# Nanobody design against a Nitrobacteraceae DNA-binding protein

Target: MDAATTPLNALPETLAGRLTLGAIARLDPETLLHEHEAAEVLLHSKRTLERWRSLGKGPKAKKIGARRVAYTVGAVLEFAGVAA

Starting nanobody, numbered sequentially: QVQLQESGGGLVQAGDSLRLSCTTSGSGYRILVTGWFRQAPGEEREFGASIDSYGETDYADSVKGRFTISRDNAKNTVYLQMNSLKAEDTAVYYCAAIVRSLTRPGLVLQYWGQGTQVTVSS

Computed backbone of the complex, before any changes:
Amino acid sequence: MDAATTPLNALPETLAGRLTLGAIARLDPETLLHEHEAAEVLLHSKRTLERWRSLGKGPKAKKIGARRVAYTVGAVLEFAGVAA
Amino acid sequence: QVQLQESGGGLVQAGDSLRLSCTTSGSGYRILVTGWFRQAPGEEREFGASIDSYGETDYADSVKGRFTISRDNAKNTVYLQMNSLKAEDTAVYYCAAIVRSLTRPGLVLQYWGQGTQVTVSS
Repeated sequence: MDAATTPLNALPETLAGRLTLGAIARLDPETLLHEHEAAEVLLHSKRTLERWRSLGKGPKAKKIGARRVAYTVGAVLEFAGVAA
Repeated sequence: QVQLQESGGGLVQAGDSLRLSCTTSGSGYRILVTGWFRQAPGEEREFGASIDSYGETDYADSVKGRFTISRDNAKNTVYLQMNSLKAEDTAVYYCAAIVRSLTRPGLVLQYWGQGTQVTVSS
């Protein structure tokens, strides 16, 4: 459904099927991403997302257990639109 | 529509430097983040470095201190200066950008280049 919003030359074949903003936009907004997945989508290091979280910045994290965090697709998309 | 074009790849010796360029073309958008990823044969793609619209930079631990990302807004070009190159830096380097449409409110898109090969020999 959203394939027309992702230009072919913007997502080379060698990266097809990897997590991108276009790919996650098709998922349920409540779908959870691991921190390294959110980082890849946002073009940042996992360490940067960890640092943002400790400073109260970045996409809103969701705690999933005692020591693990995740990010909803919705939170990542919202942050990407605001980070400008 | 936005297009990214990498250039500057090639074959170099360990210890050498190389500068990659990522030039963005197209109109009706604002670049939010530009980044470099790399993929060695048989490996998953990995983050290298990125620079946002405020000039804040981010680096993977494996390249921090050796690589420098920078931007020339007048040329719509982001550079990756790679110093003290090692054999393990051998990879195809891809640039990618997250952009905001200036003509379609709320639309954010992600574009990738075709990649440029960097080969570091001993």

All structures and binding outcomes here are computed predictions, with no affinity measurements behind them.

## Arg30 to Phe, Asp58 to Ser

Problem: How does the nanobody fare with phenylalanine in place of Arg30 and serine in place of Asp58?

Solution: Computed binding drops sharply, leaving no reliable pose. In CDR1, Arg30 only grazed the target's Ala84, whereas Asp58 in CDR2 hydrogen-bonded to the target's Ser45 and Thr48. Serine may be too short to do the same.

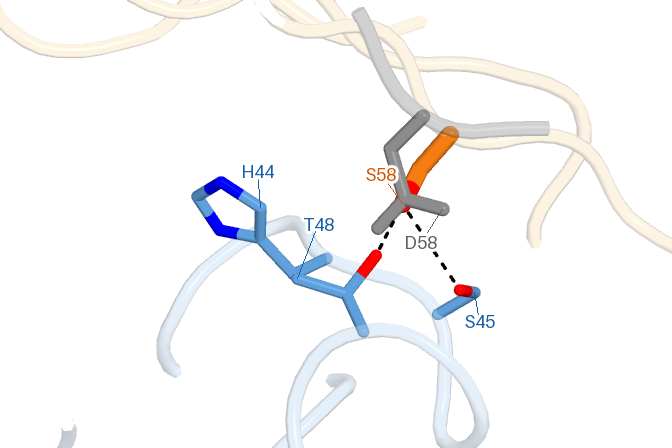
Serine in place of Asp58 near target His44, Ser45 and Thr48, with the old side chain gray, the new orange and target residues blue. Only one of the repeated predictions is pictured each time, with dashes for its possible hydrogen bonds; the description keeps to bonds found in a majority of the models.

## Asp58 to Leu, Val108 to Asn

Problem: What follows from leucine in place of Asp58 and asparagine in place of Val108?

Solution: Computed binding goes far down, and the pose becomes uncertain. Leucine's side chain cannot hydrogen-bond, and asparagine makes CDR3's contact with the target's Gly81 polar. Either could matter.

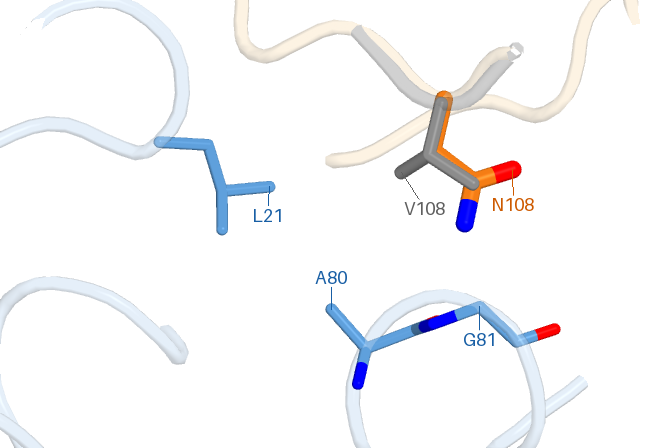
Asparagine in place of Val108, overlaid near target Leu21, Ala80 and Gly81.

## Arg100 to Leu

Problem: What does leucine in place of Arg100 do?

Solution: Computed binding goes up, making this mutant the running best. The CDR3 arginine hydrogen-bonded to the target's Gly81 backbone, while leucine only brushes its Ala84. These contacts do not explain the gain.

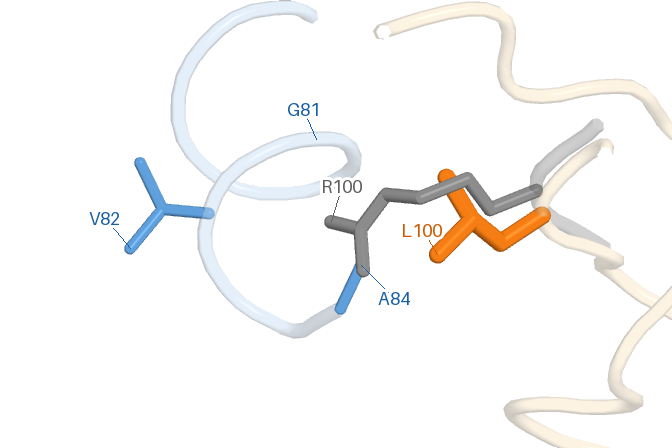
Leucine in place of Arg100 near target Gly81, Val82 and Ala84.

## Leu32 to Thr, Ser50 to Arg, Ala96 to Gly

Problem: How about threonine in place of Leu32, arginine in place of Ser50 and glycine in place of Ala96?

Solution: Computed binding falls steeply, with no dependable pose. Leu32 lay against the target's Ala84. Ser50 in CDR2 hydrogen-bonded to the backbone of the target's Leu43, and Ala96 in CDR3 touched that same leucine. Arginine may crowd this site, while glycine removes a packing methyl.

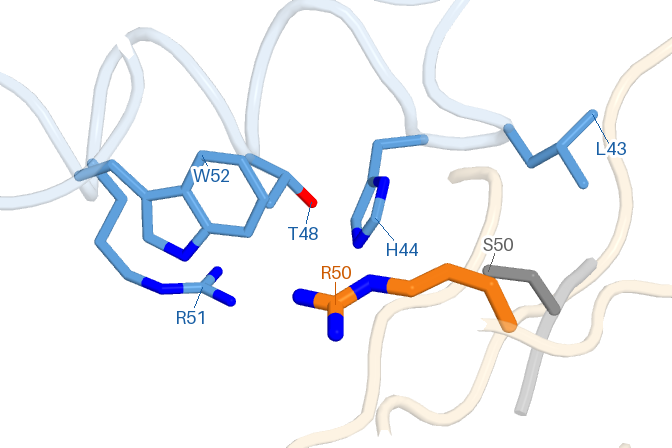
Arginine in place of Ser50 near target Leu43, His44 and Thr48.

## Asp58 to Ser, Ala96 to Ile

Problem: What happens with serine in place of Asp58 and isoleucine in place of Ala96?

Solution: The mutant goes far down in computed binding and has no settled pose. It loses the hydrogen-bonding carboxylate, and isoleucine may overfill the space beside the target's Leu43.

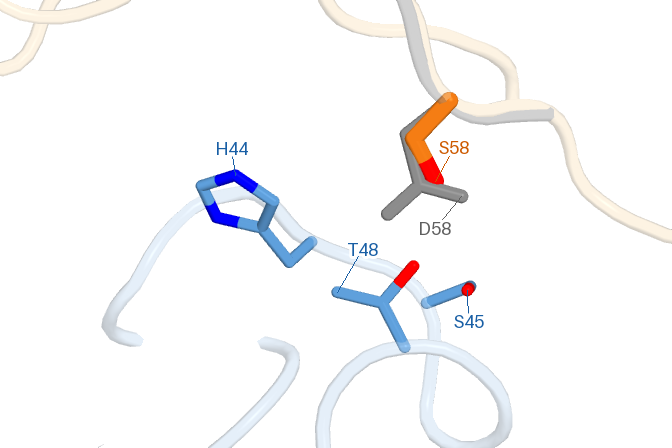
Serine in place of Asp58, overlaid near target His44, Ser45 and Thr48.

## Ser50 to Thr, Asp58 to Gly, Tyr59 to Phe

Problem: How does CDR2 respond to threonine in place of Ser50, glycine in place of Asp58 and phenylalanine in place of Tyr59?

Solution: Computed binding plunges, and placement is unreliable. Threonine keeps a hydroxyl and Tyr59 hardly touched the target's Ser45, so losing Asp58's side chain is the likeliest cause.

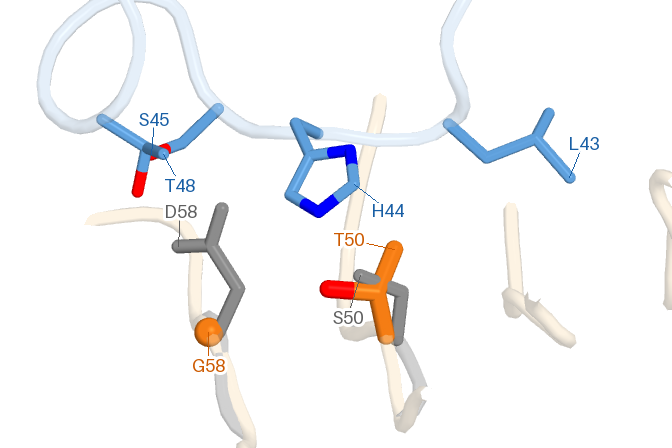
Glycine in place of Asp58 and threonine in place of Ser50, overlaid near target Leu43, His44, Ser45 and Thr48.

## Leu32 to Asn, Ser50 to Gly

Problem: What comes of asparagine in place of Leu32 and glycine in place of Ser50?

Solution: Computed binding goes down. Asn32 skims the target's Ala80 and Ala83 instead of resting on Ala84. Gly50, lacking a hydroxyl, loses the hydrogen bond to the target's Leu43, which plausibly contributes.

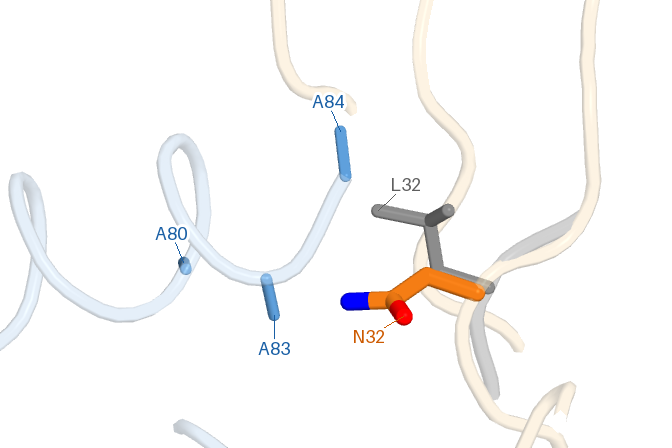
Asparagine in place of Leu32 near target Ala80, Ala83 and Ala84.

## Asp58 to Ser, Ala97 to Val

Problem: What results from serine in place of Asp58 and valine in place of Ala97?

Solution: There is a large fall in computed binding and no trustworthy pose. Ala97 in CDR3 scarcely met the target's Leu43, so suspicion again rests on the missing aspartate.

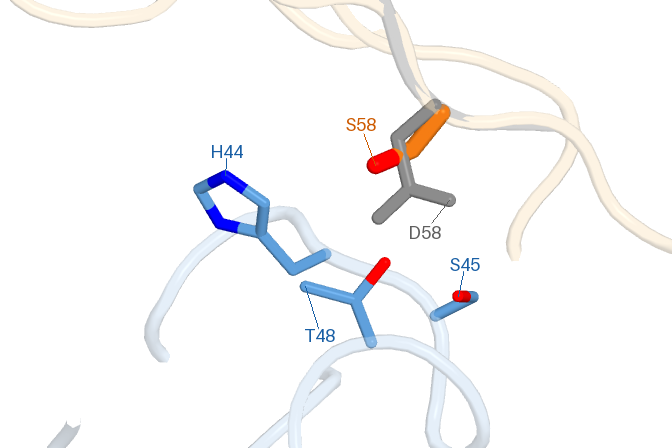
Serine in place of Asp58, overlaid near target His44, Ser45 and Thr48.

## Val33 to Tyr, Gly35 to Val

Problem: How does CDR1 take tyrosine in place of Val33 and valine in place of Gly35?

Solution: Computed binding goes far down, without a credible pose. Val33 sat against the target's Leu43 and His44, and Gly35 grazed that leucine. Both replacements add bulk where room is probably scarce.

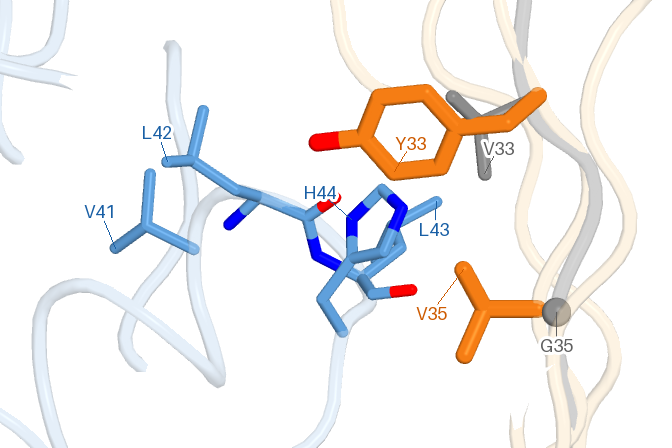
Tyrosine in place of Val33 and valine in place of Gly35, overlaid near target Leu43 and His44.

## Leu32 to Val, Ala96 to Met

Problem: What about valine in place of Leu32 and methionine in place of Ala96?

Solution: Computed binding sinks a long way, and the pose is unresolved. Valine has less reach toward the target's Ala84, while methionine may be too large to fit against its Leu43.

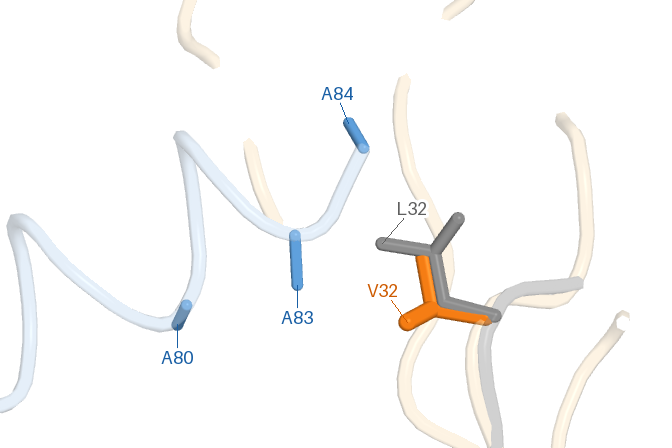
Valine in place of Leu32, overlaid near target Ala80, Ala83 and Ala84.

## Asp58 to Glu, Ile98 to Glu, Leu100 to Phe

Problem: What is the effect of glutamate in place of both Asp58 and Ile98, with phenylalanine in place of Leu100?

Solution: Computed binding drops heavily, with no firm pose. Ile98 in CDR3 nestled against the target's Leu21, Leu42 and Leu43, a greasy patch likely to disfavor charge. The other replacements may also contribute.

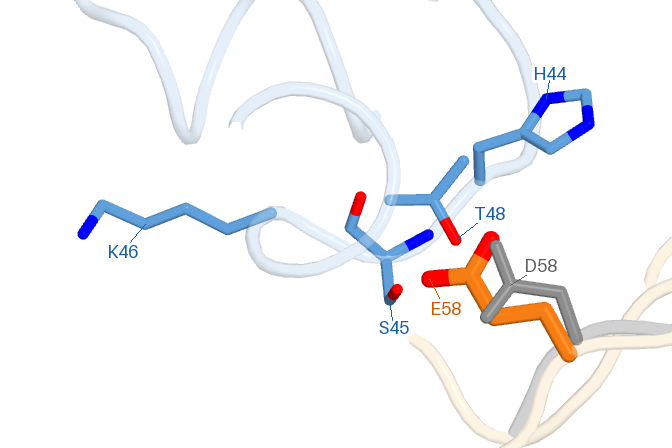
Glutamate in place of Asp58, overlaid near target His44, Ser45 and Thr48.

## Asp58 to Glu, Leu100 to Ile

Problem: How do glutamate in place of Asp58 and isoleucine in place of Leu100 fare?

Solution: Down goes computed binding, by a wide margin, and no clear pose emerges. Leu100 had little contact to lose. Glutamate keeps the charge but is longer, suggesting that the target's Ser45 and Thr48 need a precisely placed partner.

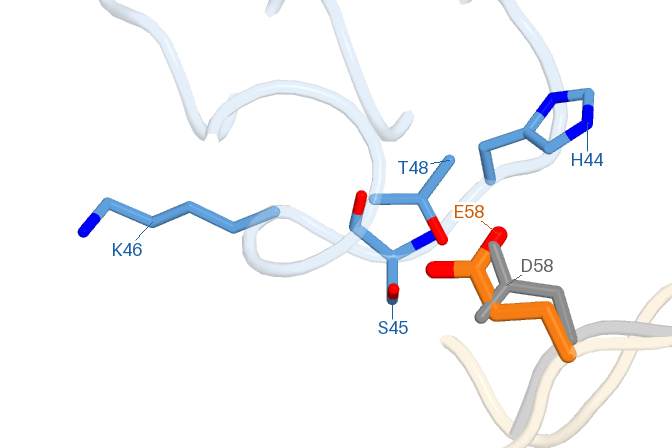
Glutamate in place of Asp58, overlaid near target Ser45, Lys46 and Thr48.

## Leu32 to Asn, Ser53 to Lys

Problem: What happens with asparagine in place of Leu32 and lysine in place of Ser53?

Solution: Computed binding rises, and both replacements enter the running best. Asn32 keeps the contact with the target's Ala84. In CDR2, Ser53 had no lasting contact, but the longer lysine reaches that alanine and hydrogen-bonds to its backbone. Asn32's presence here suggests that the earlier decline owed more to Gly50.

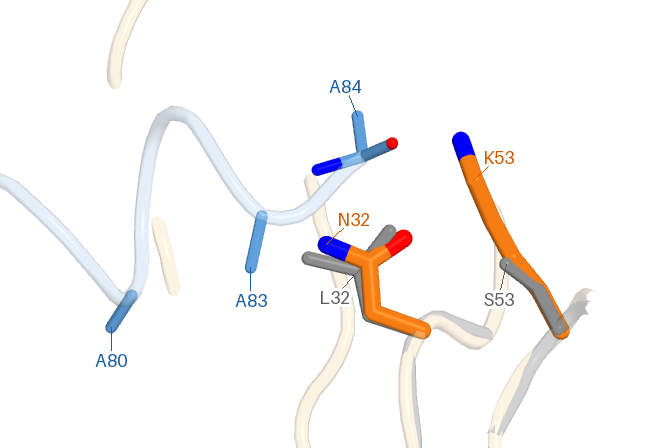
Asparagine in place of Leu32 and lysine in place of Ser53 near target Ala83 and Ala84, with the old binder overlaid.

## Ser50 to Leu, Asp58 to Gln, Leu109 to His

Problem: What follows from leucine in place of Ser50, glutamine in place of Asp58 and histidine in place of Leu109?

Solution: Computed binding falls far, leaving the pose in doubt. Leu109 in CDR3 only brushed the target's Leu21. The other replacements probably matter more, disturbing hydrogen bonds to its Leu43, His44, Ser45 and Thr48.

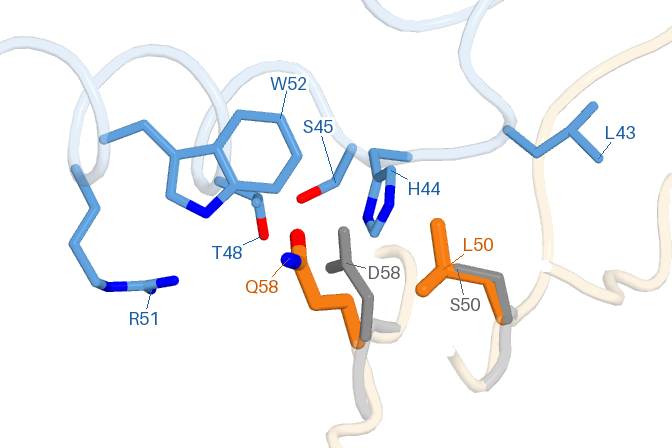
Glutamine in place of Asp58 and leucine in place of Ser50, overlaid near target Leu43, His44, Ser45 and Thr48.

## Ser50 to Val

Problem: What does valine in place of Ser50 do?

Solution: Computed binding goes down sharply. Valine presses on the target's His44 instead of hydrogen-bonding to its Leu43. The pose shifts, and the nanobody's Asp58 loses its bonds to the target's His44 and Ser45 backbone. Serine's small, polar side chain appears to keep this region aligned.

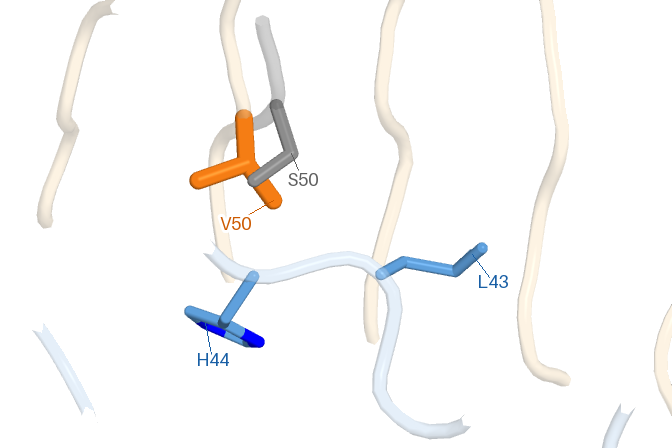
Valine in place of Ser50 near target Leu43 and His44.

## Tyr54 to Asp

Problem: What comes of aspartate in place of Tyr54?

Solution: Computed binding holds roughly level, and the running best keeps tyrosine. Neither residue at this CDR2 position steadily touches the target. The nanobody's Lys53 and Asp58 lose hydrogen bonds to the target's Ala84 and His44, respectively, so those bonds may be dispensable.

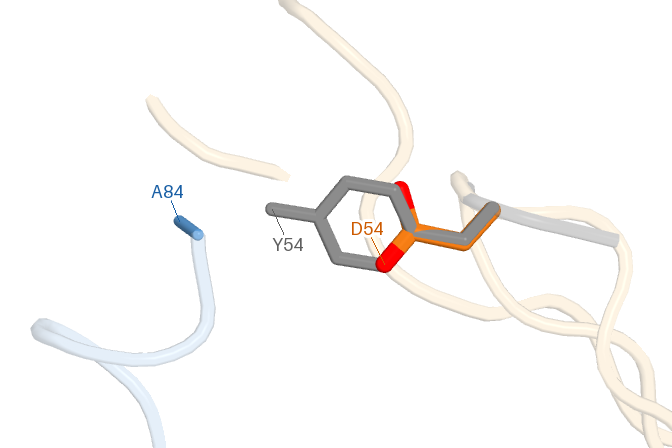
Aspartate in place of Tyr54 near target Ala84.

## Leu100 to Arg, Pro105 to Gly, Tyr111 to Val

Problem: How does CDR3 respond to arginine in place of Leu100, glycine in place of Pro105 and valine in place of Tyr111?

Solution: Computed binding goes up, and all three replacements are kept. Leu100 only grazed the target's Gly81, whereas arginine hydrogen-bonds to the backbones of Gly81 and Ala84. Positions 105 and 111 make no steady contact before or after, but might reshape the loop. Since leucine beat arginine earlier, the gain cannot be assigned to arginine alone.

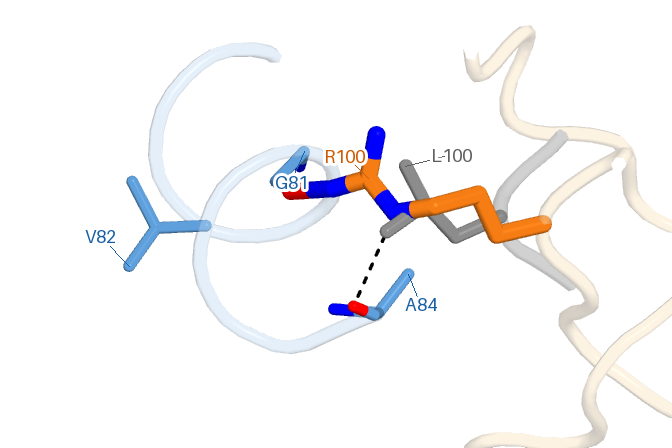
Arginine in place of Leu100 near target Gly81, Val82 and Ala84.

## The resulting nanobody

The last mutant is the overall best, with computed binding far above the start and a confidently predicted interface. It carries Asn32, Lys53, Gly105 and Val111, with the original Arg100 restored.

Sequence: QVQLQESGGGLVQAGDSLRLSCTTSGSGYRINVTGWFRQAPGEEREFGASIDKYGETDYADSVKGRFTISRDNAKNTVYLQMNSLKAEDTAVYYCAAIVRSLTRGGLVLQVWGQGTQVTVSS

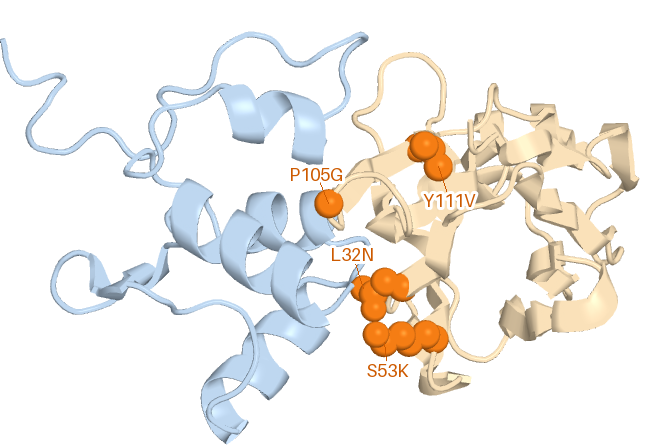
The final complex, with the target pale blue, the nanobody pale orange and side chains differing from the start as orange spheres.

## What this target wants

The predictions favor close hydrophobic packing around the target's Leu43, supplied by the nanobody's Val33, Phe37, Phe47, Ala96 and Ile98. Beside these, they favor short hydrogen-bonding side chains: Ser50 for the target's Leu43 backbone and Asp58 for its Ser45 and Thr48. Every mutant altering either position loses computed binding, though Asp58 is never replaced alone.

Several modelled contacts go untested. The nanobody's Arg45 and Asp61 form salt bridges with the target's Glu40 and Arg47, respectively, and its Gln110 bonds to the target's Leu21 and Val41 backbones.

The target's C-terminal end appears more accommodating. There the best design uses long, positive side chains, Lys53 for the Ala83 backbone and Arg100 for those of Gly81 and Ala84. The predictions favor exploring this edge while avoiding extra bulk at nanobody positions 33, 35 and 96, charge at 98, and replacements at 50 or 58.